Student: The target is a coiled coil domain-containing protein from the bacterium Marinobacter, perhaps only one domain of it. The starting binder is an antibody Fv, with a heavy-chain and a light-chain variable domain.
Target: MSLKDSLLKKLETRRDHWSKQVERLRAESEEEQARAEDEKAEAEVREKFAKRIQGVEDRMDQARSRMDELREAGEDKVDSLKGKVDDFLSSNEDEEDRSQASNQ
Starting design: VH: EVQLQQSGPELVKPGASVKISCKASGYTFTFYLMNWVKQSHGKSLEWIGNIDPENGGISYNQKFKGKATLTVDKSSTTAYMELRSLTSEDSAVYYCTRGDGYTKDMDYWGQGTTLTVSS VL: DIVMTQSHKFMSTSVGDRVSITCKASQDIYPAVAWYQQKPGQSPKLLIYSASRRFTGVPDRFTGSGSGTDFTFTISSVQAEDLAVYYCQQLYSKTHTFGGGTKLEIK

The predicted pose of the binder on its target:
């Protein structure tokens, strides 16, 4: 497996993880909206989850951007991109886990 | 319309304590963190800590542990910060500000409470 | 604690100019960066969150960018009412820290 293919696989795996996280958040949003007392409470729940989902989707888009950059790179540029990809992945740990930890 | 209404200015003697209030309205109080921020005259902003009104969980900036105590009253949708053992270095404007539970950014701010500690 | 450095304490510009204010973090914190505007005699206001997202109602002349440790806040066409101090903030670590602020003066 080439370095390019290895980096692409890491980005795809992380993006797939975030995609499942979005699905979970959407389901939680629907569940909490269904329990809301009125339309104002329902809208407020929707807004709360929408911002969190947006944050995760932004990370997925950034992963896609990194993957596009790798796919277009010649072999001589892949080594220089490795550092940027590794920094991206280490900097974008699961926001849900980090957010919960910082509240405690 | 989200609003955070803080209690008025305080003039106090060194060694005293003060309790600043922050009345929240226009949103579900338990959905967001309440942060407190200090701004000394001519200086930058310092985060003091936050409290989660849903479960009472508190995070303090280590610098303010022992100085500040954060509480909430859910029934009145009011957050409080008590500052103890006051010195002239505690003279500042203090803000409450609503924090997002996940991204943590501080989207709405109170009008500020000026604290003057005068010997 | 993570240090947020705004290297320029003061910047002077004219109405209609493009101005950029920078903030450097002592470690990689992307995307947990916010930018605030504080006009004279007012409370801070959130302009940008998550490094590049505009808060509700914020004019599109205000943008944020950056990655890793280097973050930039840009006003594409400065208006007279943009006279303020601008603060960056990291929201990555448990202790949230602000930059020292950059005062934008309008000629």
């Amino acid at each position: 497996m080439s370095l390019k293919d290895s980096l692409l696989k890491k980005l795809e795996t992380r993006r797939d993880h975030w995609s499942k996280q979005v699905e979970r958040l959407r389901a939680e949003s629907e569940e909490e909206q269904a329990r809301a007392e009125d339309e104002k409470a329902e809208a407020e729940v929707r807004e709360k989850f929408a911002k969190r989902i947006q944050g995760v989707e932004d990370r997925m888009d950034q992963a896609r951007s990194r993957m596009d950059e790798l796919r277009e790179a010649g072999e001589d540029k892949v080594d220089s991109l490795k550092g940027k990809v590794d920094d991206f992945l280490s900097s974008n740990e699961d926001e849900e886990d980090r957010s919960q930890a910082s509240n405690q | 319309e989200v609003q955070l209404q803080q209690s008025g200015p305080e003039l106090v003697k060194p060694g005293a304590s003060v309790k600043i209030s922050c009345k929240a309205s226009g949103y579900t109080f338990t959905f967001y963190l309440m942060n407190w921020v200090k701004q000394s005259h001519g200086k930058s902003l310092e985060w003091i800590g936050n409290i989660d009104p849903e479960n009472g969980g508190i995070s303090y900036n280590q610098k303010f542990k022992g100085k500040a105590t954060l509480t909430v009253d859910k029934s009145s949708t009011t957050a409080y910060m008590e500052l103890r053992s006051l010195t002239s270095e505690d003279s500042a404007v203090y803000y409450c500000t609503r924090g997002d539970g996940y991204t943590k950014d501080m989207d709405y701010w109170g009008q500020g409470t000026t604290l003057t500690v005068s010997s | 604690d993570i240090v947020m450095t705004q290297s320029h304490k003061f910047m002077s510009t004219s109405v209609g100019d493009r101005v950029s204010i920078t903030c450097k973090a002592s470690q990689d914190i992307y995307p947990a960066v916010a930018w605030y505007q504080q006009k004279p005699g007012q409370s801070p206001k959130l302009l940008i969150y998550s490094a590049s997202r505009r808060f509700t109602g914020v004019p599109d002349r205000f943008t944020g960018s950056g990655s890793g440790t280097d973050f930039t806040f840009t006003i594409s066409s400065v208006q007279a009412e943009d006279l303020a101090v601008y603060y960056c903030q990291q929201l990555y670590s448990k202790t949230h820290t602000f930059g020292g602020g950059t005062k934008l003066e309008i000629k």
Which part of the target matters here?

Tutor: A mostly helical surface. It takes in Gln21, a helical stretch from Glu44 to Arg66, another from Lys84 to Ser91, and a loop from Asn92 to Ala101. It is crowded with Glu, Asp, Lys and Arg, so charges need partners, and hydrophobic footholds such as Val45 and Phe88 are few. Numbering is sequential along each chain. Structures and binding effects alike are computed, by scoring modelled interfaces; nothing here is measured.

Student: The first candidate is heavy-chain Asp107Tyr, in CDR-H3. What does Asp107 do beforehand?

Tutor: Nothing that can be stated, because the starting design has no reliably modelled interface. The change is computed to be unfavorable, and the starting design remains the parent sequence. Tyr107 has no dependable placement either, so contacts can't explain the result.

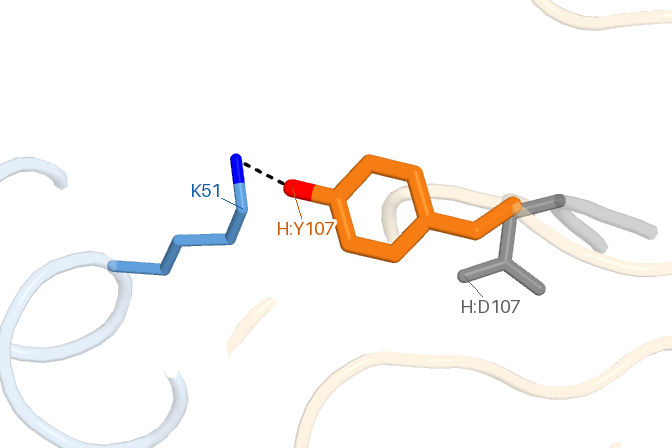
Heavy-chain Asp107Tyr near target Lys51, with the old side chain gray, the new one orange and the target blue. Each close-up shows one of several predicted models, with close polar atoms joined by dashes; the discussion ignores those that don't recur across predictions.

Student: Next is light-chain Ala32Asp, in CDR-L1.

Tutor: Ala32 has no dependable contacts to describe. The candidate scores far above the parent sequence, so Asp32 is carried forward. It now forms salt bridges with target Arg59 and Arg98. The likely reason is charge: an acid meets two bases where alanine offers none.

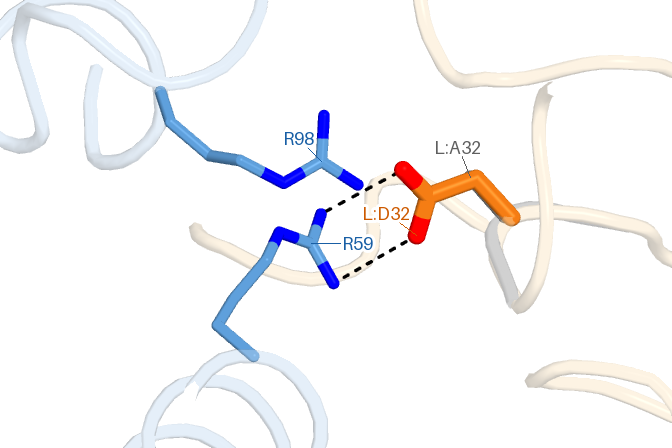
Light-chain Ala32Asp with target Arg59 and Arg98, the old binder laid onto the new pose.

Student: Then heavy-chain Phe31Val + Gly101Glu. What do those two residues touch?

Tutor: Phe31, in CDR-H1, lies against target Glu44, Val45 and Lys48, while Gly101, in CDR-H3, shares a backbone-to-backbone hydrogen bond with Gln100. Together the changes are predicted to be very harmful, and the parent sequence stays. Neither new residue has a trustworthy position. Valine's smaller, non-aromatic side chain may cover less, but the pair can't be separated here.

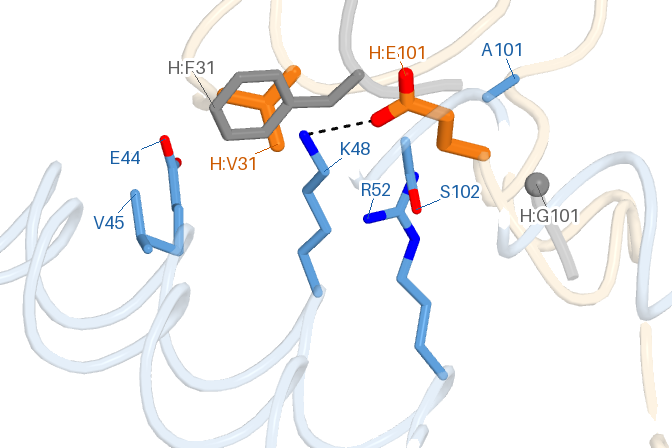
Heavy-chain Phe31Val + Gly101Glu near target Glu44, Val45, Lys48, Arg52, Ala101 and Ser102.

Student: What about heavy-chain Tyr102Asp + light-chain Asp32Glu?

Tutor: Tyr102 rests on target Arg52, Gly55, Val56 and Arg98, and its backbone hydrogen-bonds to Arg98. Asp32 holds its two arginine salt bridges. This candidate scores far below the parent sequence, which is kept. The modelled interface is no longer dependable. Losing the aromatic ring is a plausible cause, though the share owed to Asp32Glu is unknown.

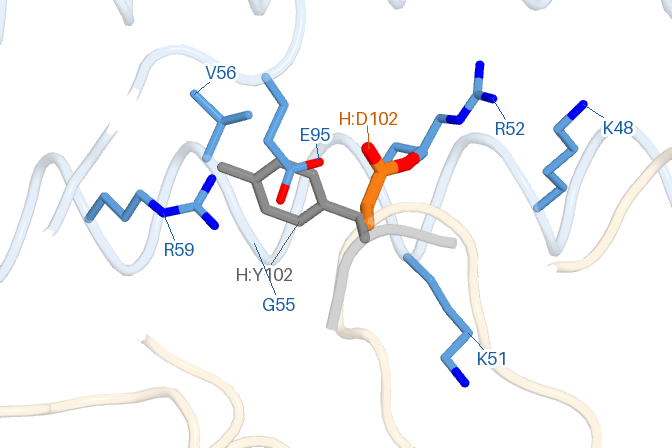
Heavy-chain Tyr102Asp near target Lys48, Lys51, Arg52, Gly55, Val56, Arg59 and Glu95.

Student: Now heavy-chain Tyr32Trp, beside Phe31 in CDR-H1.

Tutor: Tyr32 only grazes target Glu44 and Ala101. The change is computed to be strongly favorable, and Trp32 joins the parent sequence. The pose shifts, and Trp32 now covers Glu47, Lys48 and Lys51. Heavy-chain Arg98 gains a salt bridge with Glu47, while Phe31 gives up Val45. A larger aromatic surface over the helix probably contributes.

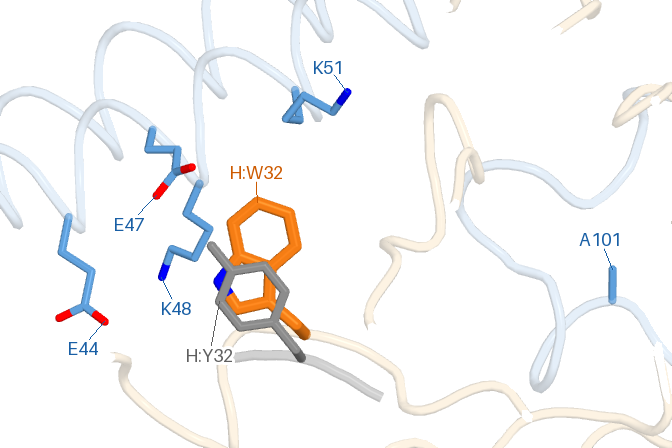
Heavy-chain Tyr32Trp with target Glu44, Glu47, Lys48, Lys51 and Ala101.

Student: Heavy-chain Asp107Tyr comes up again, on this new parent sequence.

Tutor: Asp107 now sits near target Glu47, an unhelpful pairing of like charges. Even so, the change is expected to hurt badly, and Asp107 stays. Tyr107 only brushes Lys51. Elsewhere, the salt bridge from heavy-chain Arg98 to Glu47 and the hydrogen bond from light-chain Ser50 to Asp58 disappear. Those losses may outweigh the relief of repulsion, but why this change causes them isn't clear.

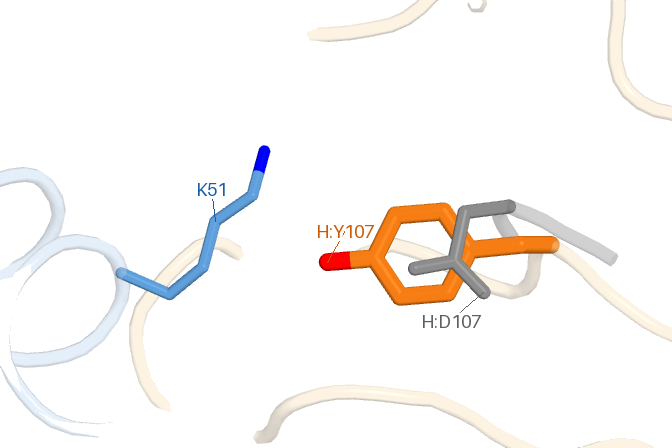
Heavy-chain Asp107Tyr near target Lys51, on the Trp32 background.

Student: And heavy-chain Thr103Leu?

Tutor: Thr103 leans on target Gln54. The candidate scores level with the parent sequence, so the change is predicted to be harmless but isn't adopted. Leu103 reaches Lys51, Gln54 and Gly55, and heavy-chain Asp107 gains a salt bridge with Lys51. Extra greasy contact with a largely polar patch may simply be worth little.

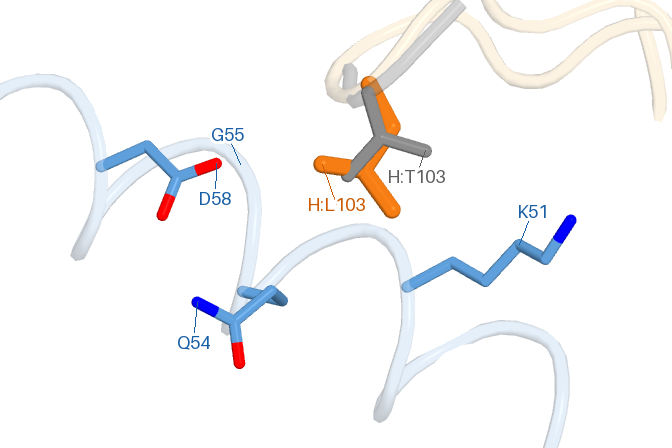
Heavy-chain Thr103Leu with target Lys51, Gln54, Gly55 and Asp58.

Student: Light-chain Tyr30Ser, in CDR-L1, is next.

Tutor: Tyr30's backbone hydrogen-bonds to target Gln62. The change is predicted to be harmful, and Tyr30 stays. Ser30 keeps that same backbone bond, and heavy-chain Phe31 even gains contact with Val45, so the contacts don't explain the drop.

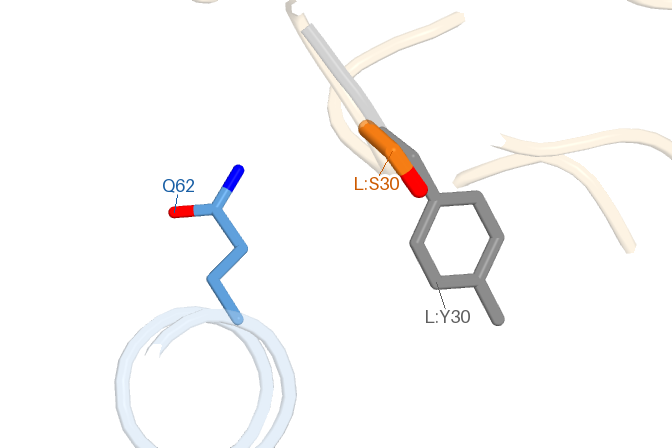
Light-chain Tyr30Ser beside target Gln62.

Student: How about heavy-chain Thr28Ala + light-chain Arg53Lys?

Tutor: Thr28 hydrogen-bonds to target Glu44 through both backbone and side chain. Arg53, in CDR-L2, lies along Gln54 and hydrogen-bonds to it. The pair scores far below the parent sequence, which is retained, and neither new residue is placed dependably. Alanine can't supply threonine's hydroxyl, but this candidate alone can't divide the blame.

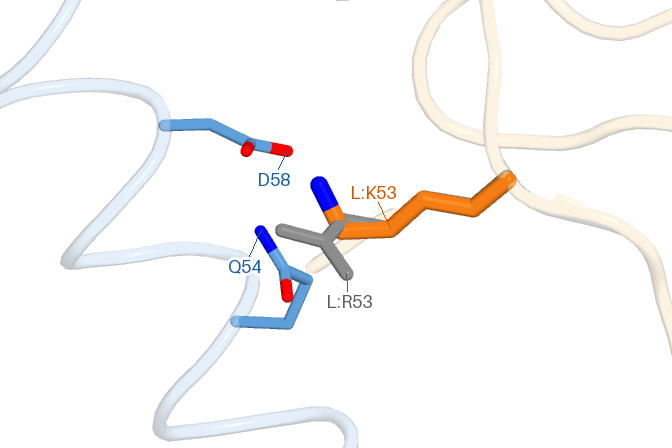
Light-chain Arg53Lys near target Gln54 and Asp58, the variant laid onto the earlier design's pose.

Student: Then heavy-chain Thr28Val, on its own?

Tutor: The residue at stake is the same Thr28, with its two hydrogen bonds to Glu44. The change is computed to be highly unfavorable, so threonine remains. No dependable contact is left at Val28. Valine is close to threonine in size but lacks the hydroxyl, which suggests that polarity matters here.

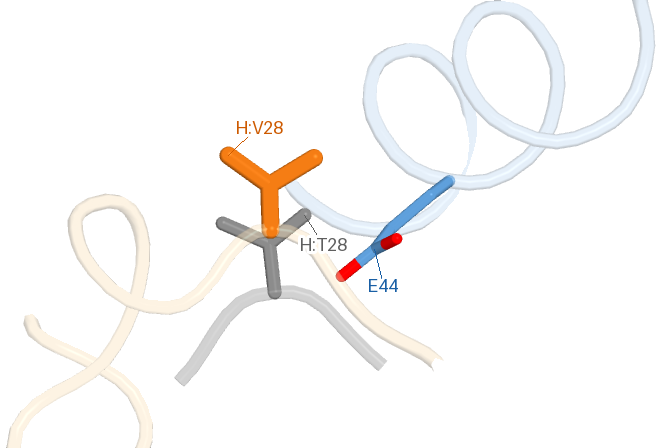
Heavy-chain Thr28Val beside target Glu44.

Student: Heavy-chain Arg98Lys + light-chain Ser50Tyr?

Tutor: Arg98 has its salt bridge with target Glu47, and Ser50, in CDR-L2, hydrogen-bonds to Asp58. The pair is expected to help, and both changes enter the parent sequence. The pose shifts: Lys98 has no lasting target contact, while Tyr50 covers Asp58 and hydrogen-bonds to Gln62. Tyrosine's size and polar tip may be useful, but credit can't yet be assigned.

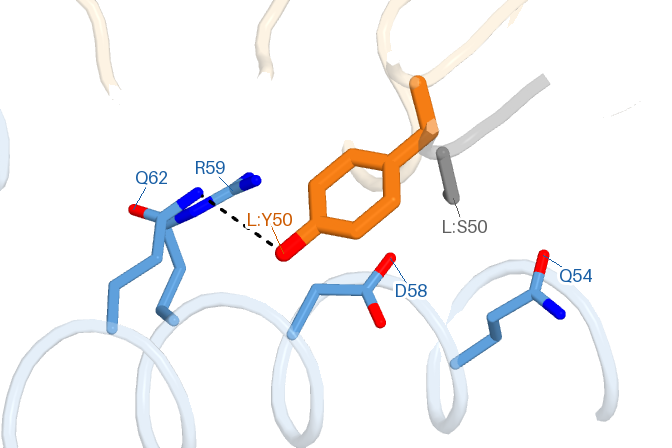
Light-chain Ser50Tyr with target Gln54, Asp58, Arg59 and Gln62.

Student: Now heavy-chain Gly101Lys.

Tutor: Gly101 has no lasting target contact in this pose. The candidate scores far below the parent sequence, and glycine is kept. Lys101 rests on Ser99 and heavy-chain Tyr102 gains Gly55, but light-chain Pro31 loses Gln62. A long, charged side chain may be hard to accommodate here, though the contacts alone don't account for so large a drop.

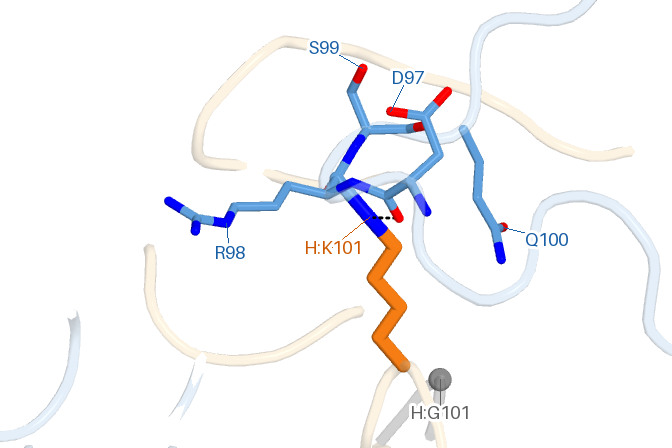
Heavy-chain Gly101Lys near target Asp97, Arg98, Ser99 and Gln100.

Student: Light-chain Tyr50Thr?

Tutor: Tyr50 covers target Asp58 and hydrogen-bonds to Gln62. Replacing it is predicted to be very harmful, so it stays. Thr50 makes only slight contact with Asp58, and neighboring Tyr30 loses its hold on Gln62 and Arg66. Threonine is probably too small to cover the same surface.

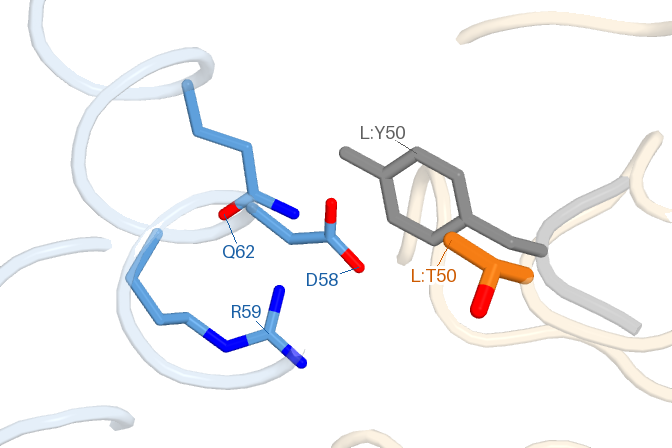
Light-chain Tyr50Thr near target Asp58, Arg59 and Gln62.

Student: Light-chain Tyr50Glu, then?

Tutor: The same contacts with Asp58 and Gln62 are at stake. This change, too, is computed to be strongly unfavorable, leaving Tyr50 in place. The pose shifts, and Glu50 rests on Gln54 but sits near Asp58. Two negative charges close together are a likely cost.

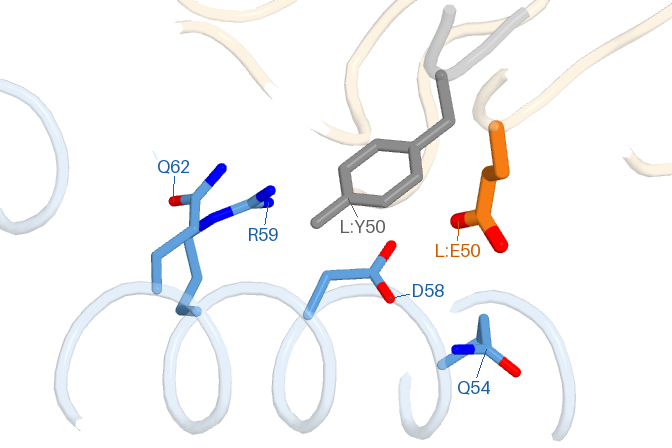
Light-chain Tyr50Glu with target Gln54, Asp58, Arg59 and Gln62.

Student: Heavy-chain Phe31Ile?

Tutor: Phe31 again covers target Glu44, Val45 and Lys48. The change is expected to hurt severely, and Phe31 is retained. The pose shifts: Ile31 touches Ala41, Val45 and Lys48, and its backbone hydrogen-bonds to Lys48, yet heavy-chain Trp32 loses Glu47 and Lys51. Isoleucine is greasy but not aromatic, so a flat ring may suit this spot better.

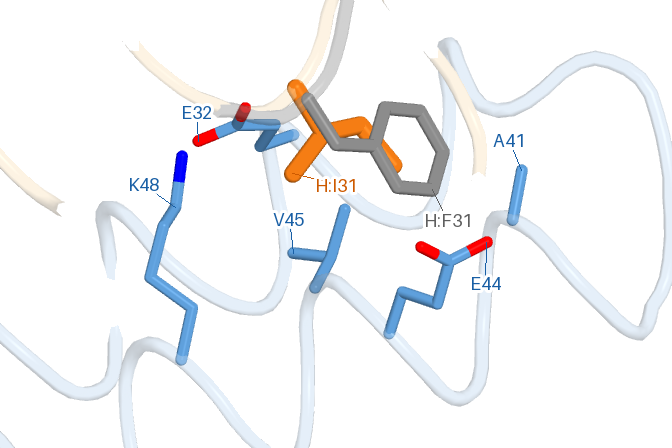
Heavy-chain Phe31Ile with target Glu32, Ala41, Glu44, Val45 and Lys48, the old binder laid onto the new pose.

Student: Light-chain Tyr30Arg + Tyr49Phe?

Tutor: Tyr30 now lies against target Gln62, Arg66 and Phe88 and hydrogen-bonds to Arg66. Tyr49, a framework residue, just reaches Gln54. The pair scores far below the parent sequence, which stands. Neither replacement has a dependable position. Arginine would bring positive charge toward Arg66, a plausible problem, but the effect of Tyr49Phe isn't isolated.

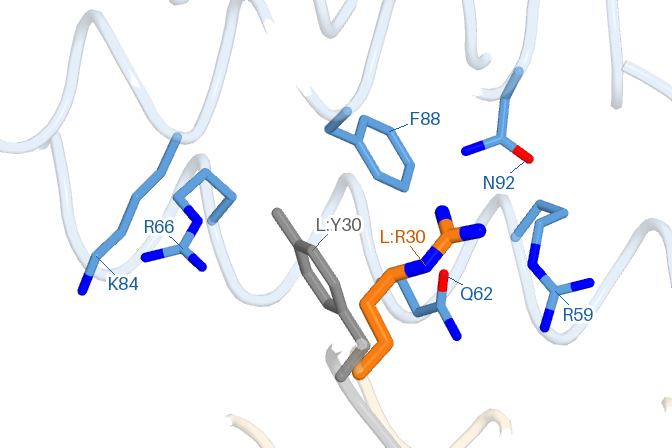
Light-chain Tyr30Arg near target Arg59, Gln62, Arg66, Lys84, Phe88 and Asn92, the variant laid onto the earlier design's pose.

Student: And light-chain Tyr50His + Lys94Gln?

Tutor: Tyr50 has its contacts with Asp58 and Gln62, while Lys94, in CDR-L3, scarcely meets Ser91. Together the changes are predicted to be harmful, and the parent sequence is unchanged. His50 still covers Asp58 but loses the hydrogen bond to Gln62, and Gln94 has no lasting contact. The lost bond may matter, with Lys94Gln's share unknown.

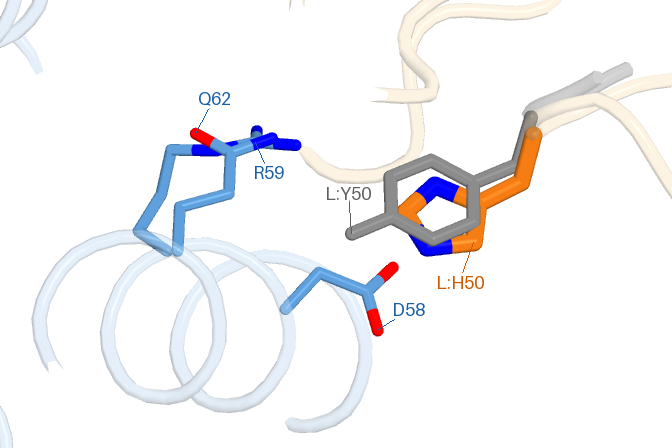
Light-chain Tyr50His near target Asp58, Arg59 and Gln62.

Student: Which design comes out best overall?

Tutor: The one carrying light-chain Ala32Asp and Ser50Tyr with heavy-chain Tyr32Trp and Arg98Lys. It scores far above the starting design, and its modelled interface is well defined.
Final design: VH: EVQLQQSGPELVKPGASVKISCKASGYTFTFWLMNWVKQSHGKSLEWIGNIDPENGGISYNQKFKGKATLTVDKSSTTAYMELRSLTSEDSAVYYCTKGDGYTKDMDYWGQGTTLTVSS VL: DIVMTQSHKFMSTSVGDRVSITCKASQDIYPDVAWYQQKPGQSPKLLIYYASRRFTGVPDRFTGSGSGTDFTFTISSVQAEDLAVYYCQQLYSKTHTFGGGTKLEIK

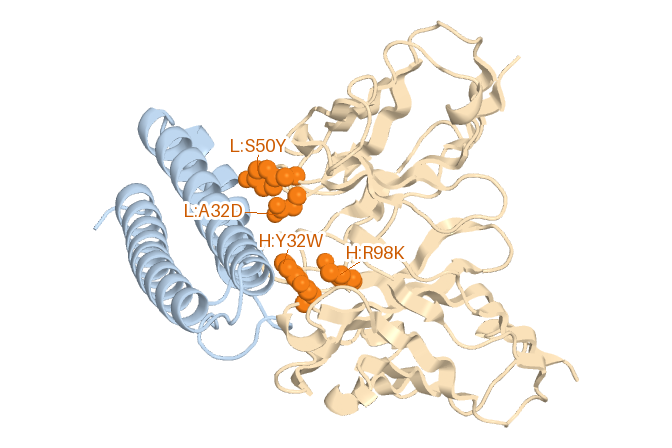
The whole final complex, target pale blue and binder pale orange, with the side chains that differ from the start as orange spheres.

Student: So what does this target want from a binder?

Tutor: The predictions favor aromatic side chains laid over the charged helices. Heavy-chain Phe31 covers Glu44, Val45 and Lys48, and isoleucine does not substitute for it. Trp32 beside it covers Glu47, Lys48 and Lys51, and is favored over tyrosine. On the light chain, Tyr50 serves Asp58 and Gln62, where threonine and glutamate each fare much worse alone; Tyr30 reaches Gln62, Arg66 and Phe88, and serine is disfavored there. Heavy-chain Tyr102 also looks useful, though it was only tested alongside another change.

Polar groups need matching partners. Light-chain Asp32 pairs with Arg59, and heavy-chain Thr28 uses its hydroxyl near Glu44, where valine fails. Heavy-chain Asp107 is best left alone, since tyrosine is disfavored on both backgrounds, for reasons the contacts leave open. Position 103 is more forgiving, with threonine and leucine about equal.

What to avoid is a negative charge near Asp58, small side chains at light-chain position 50, and lysine at heavy-chain Gly101. Glutamate at Gly101, arginine at light-chain position 30 and lysine at light-chain position 53 are also suspect, but each was tested only in a pair. The benefit of heavy-chain Lys98 is likewise unproven, because it arrived together with Tyr50.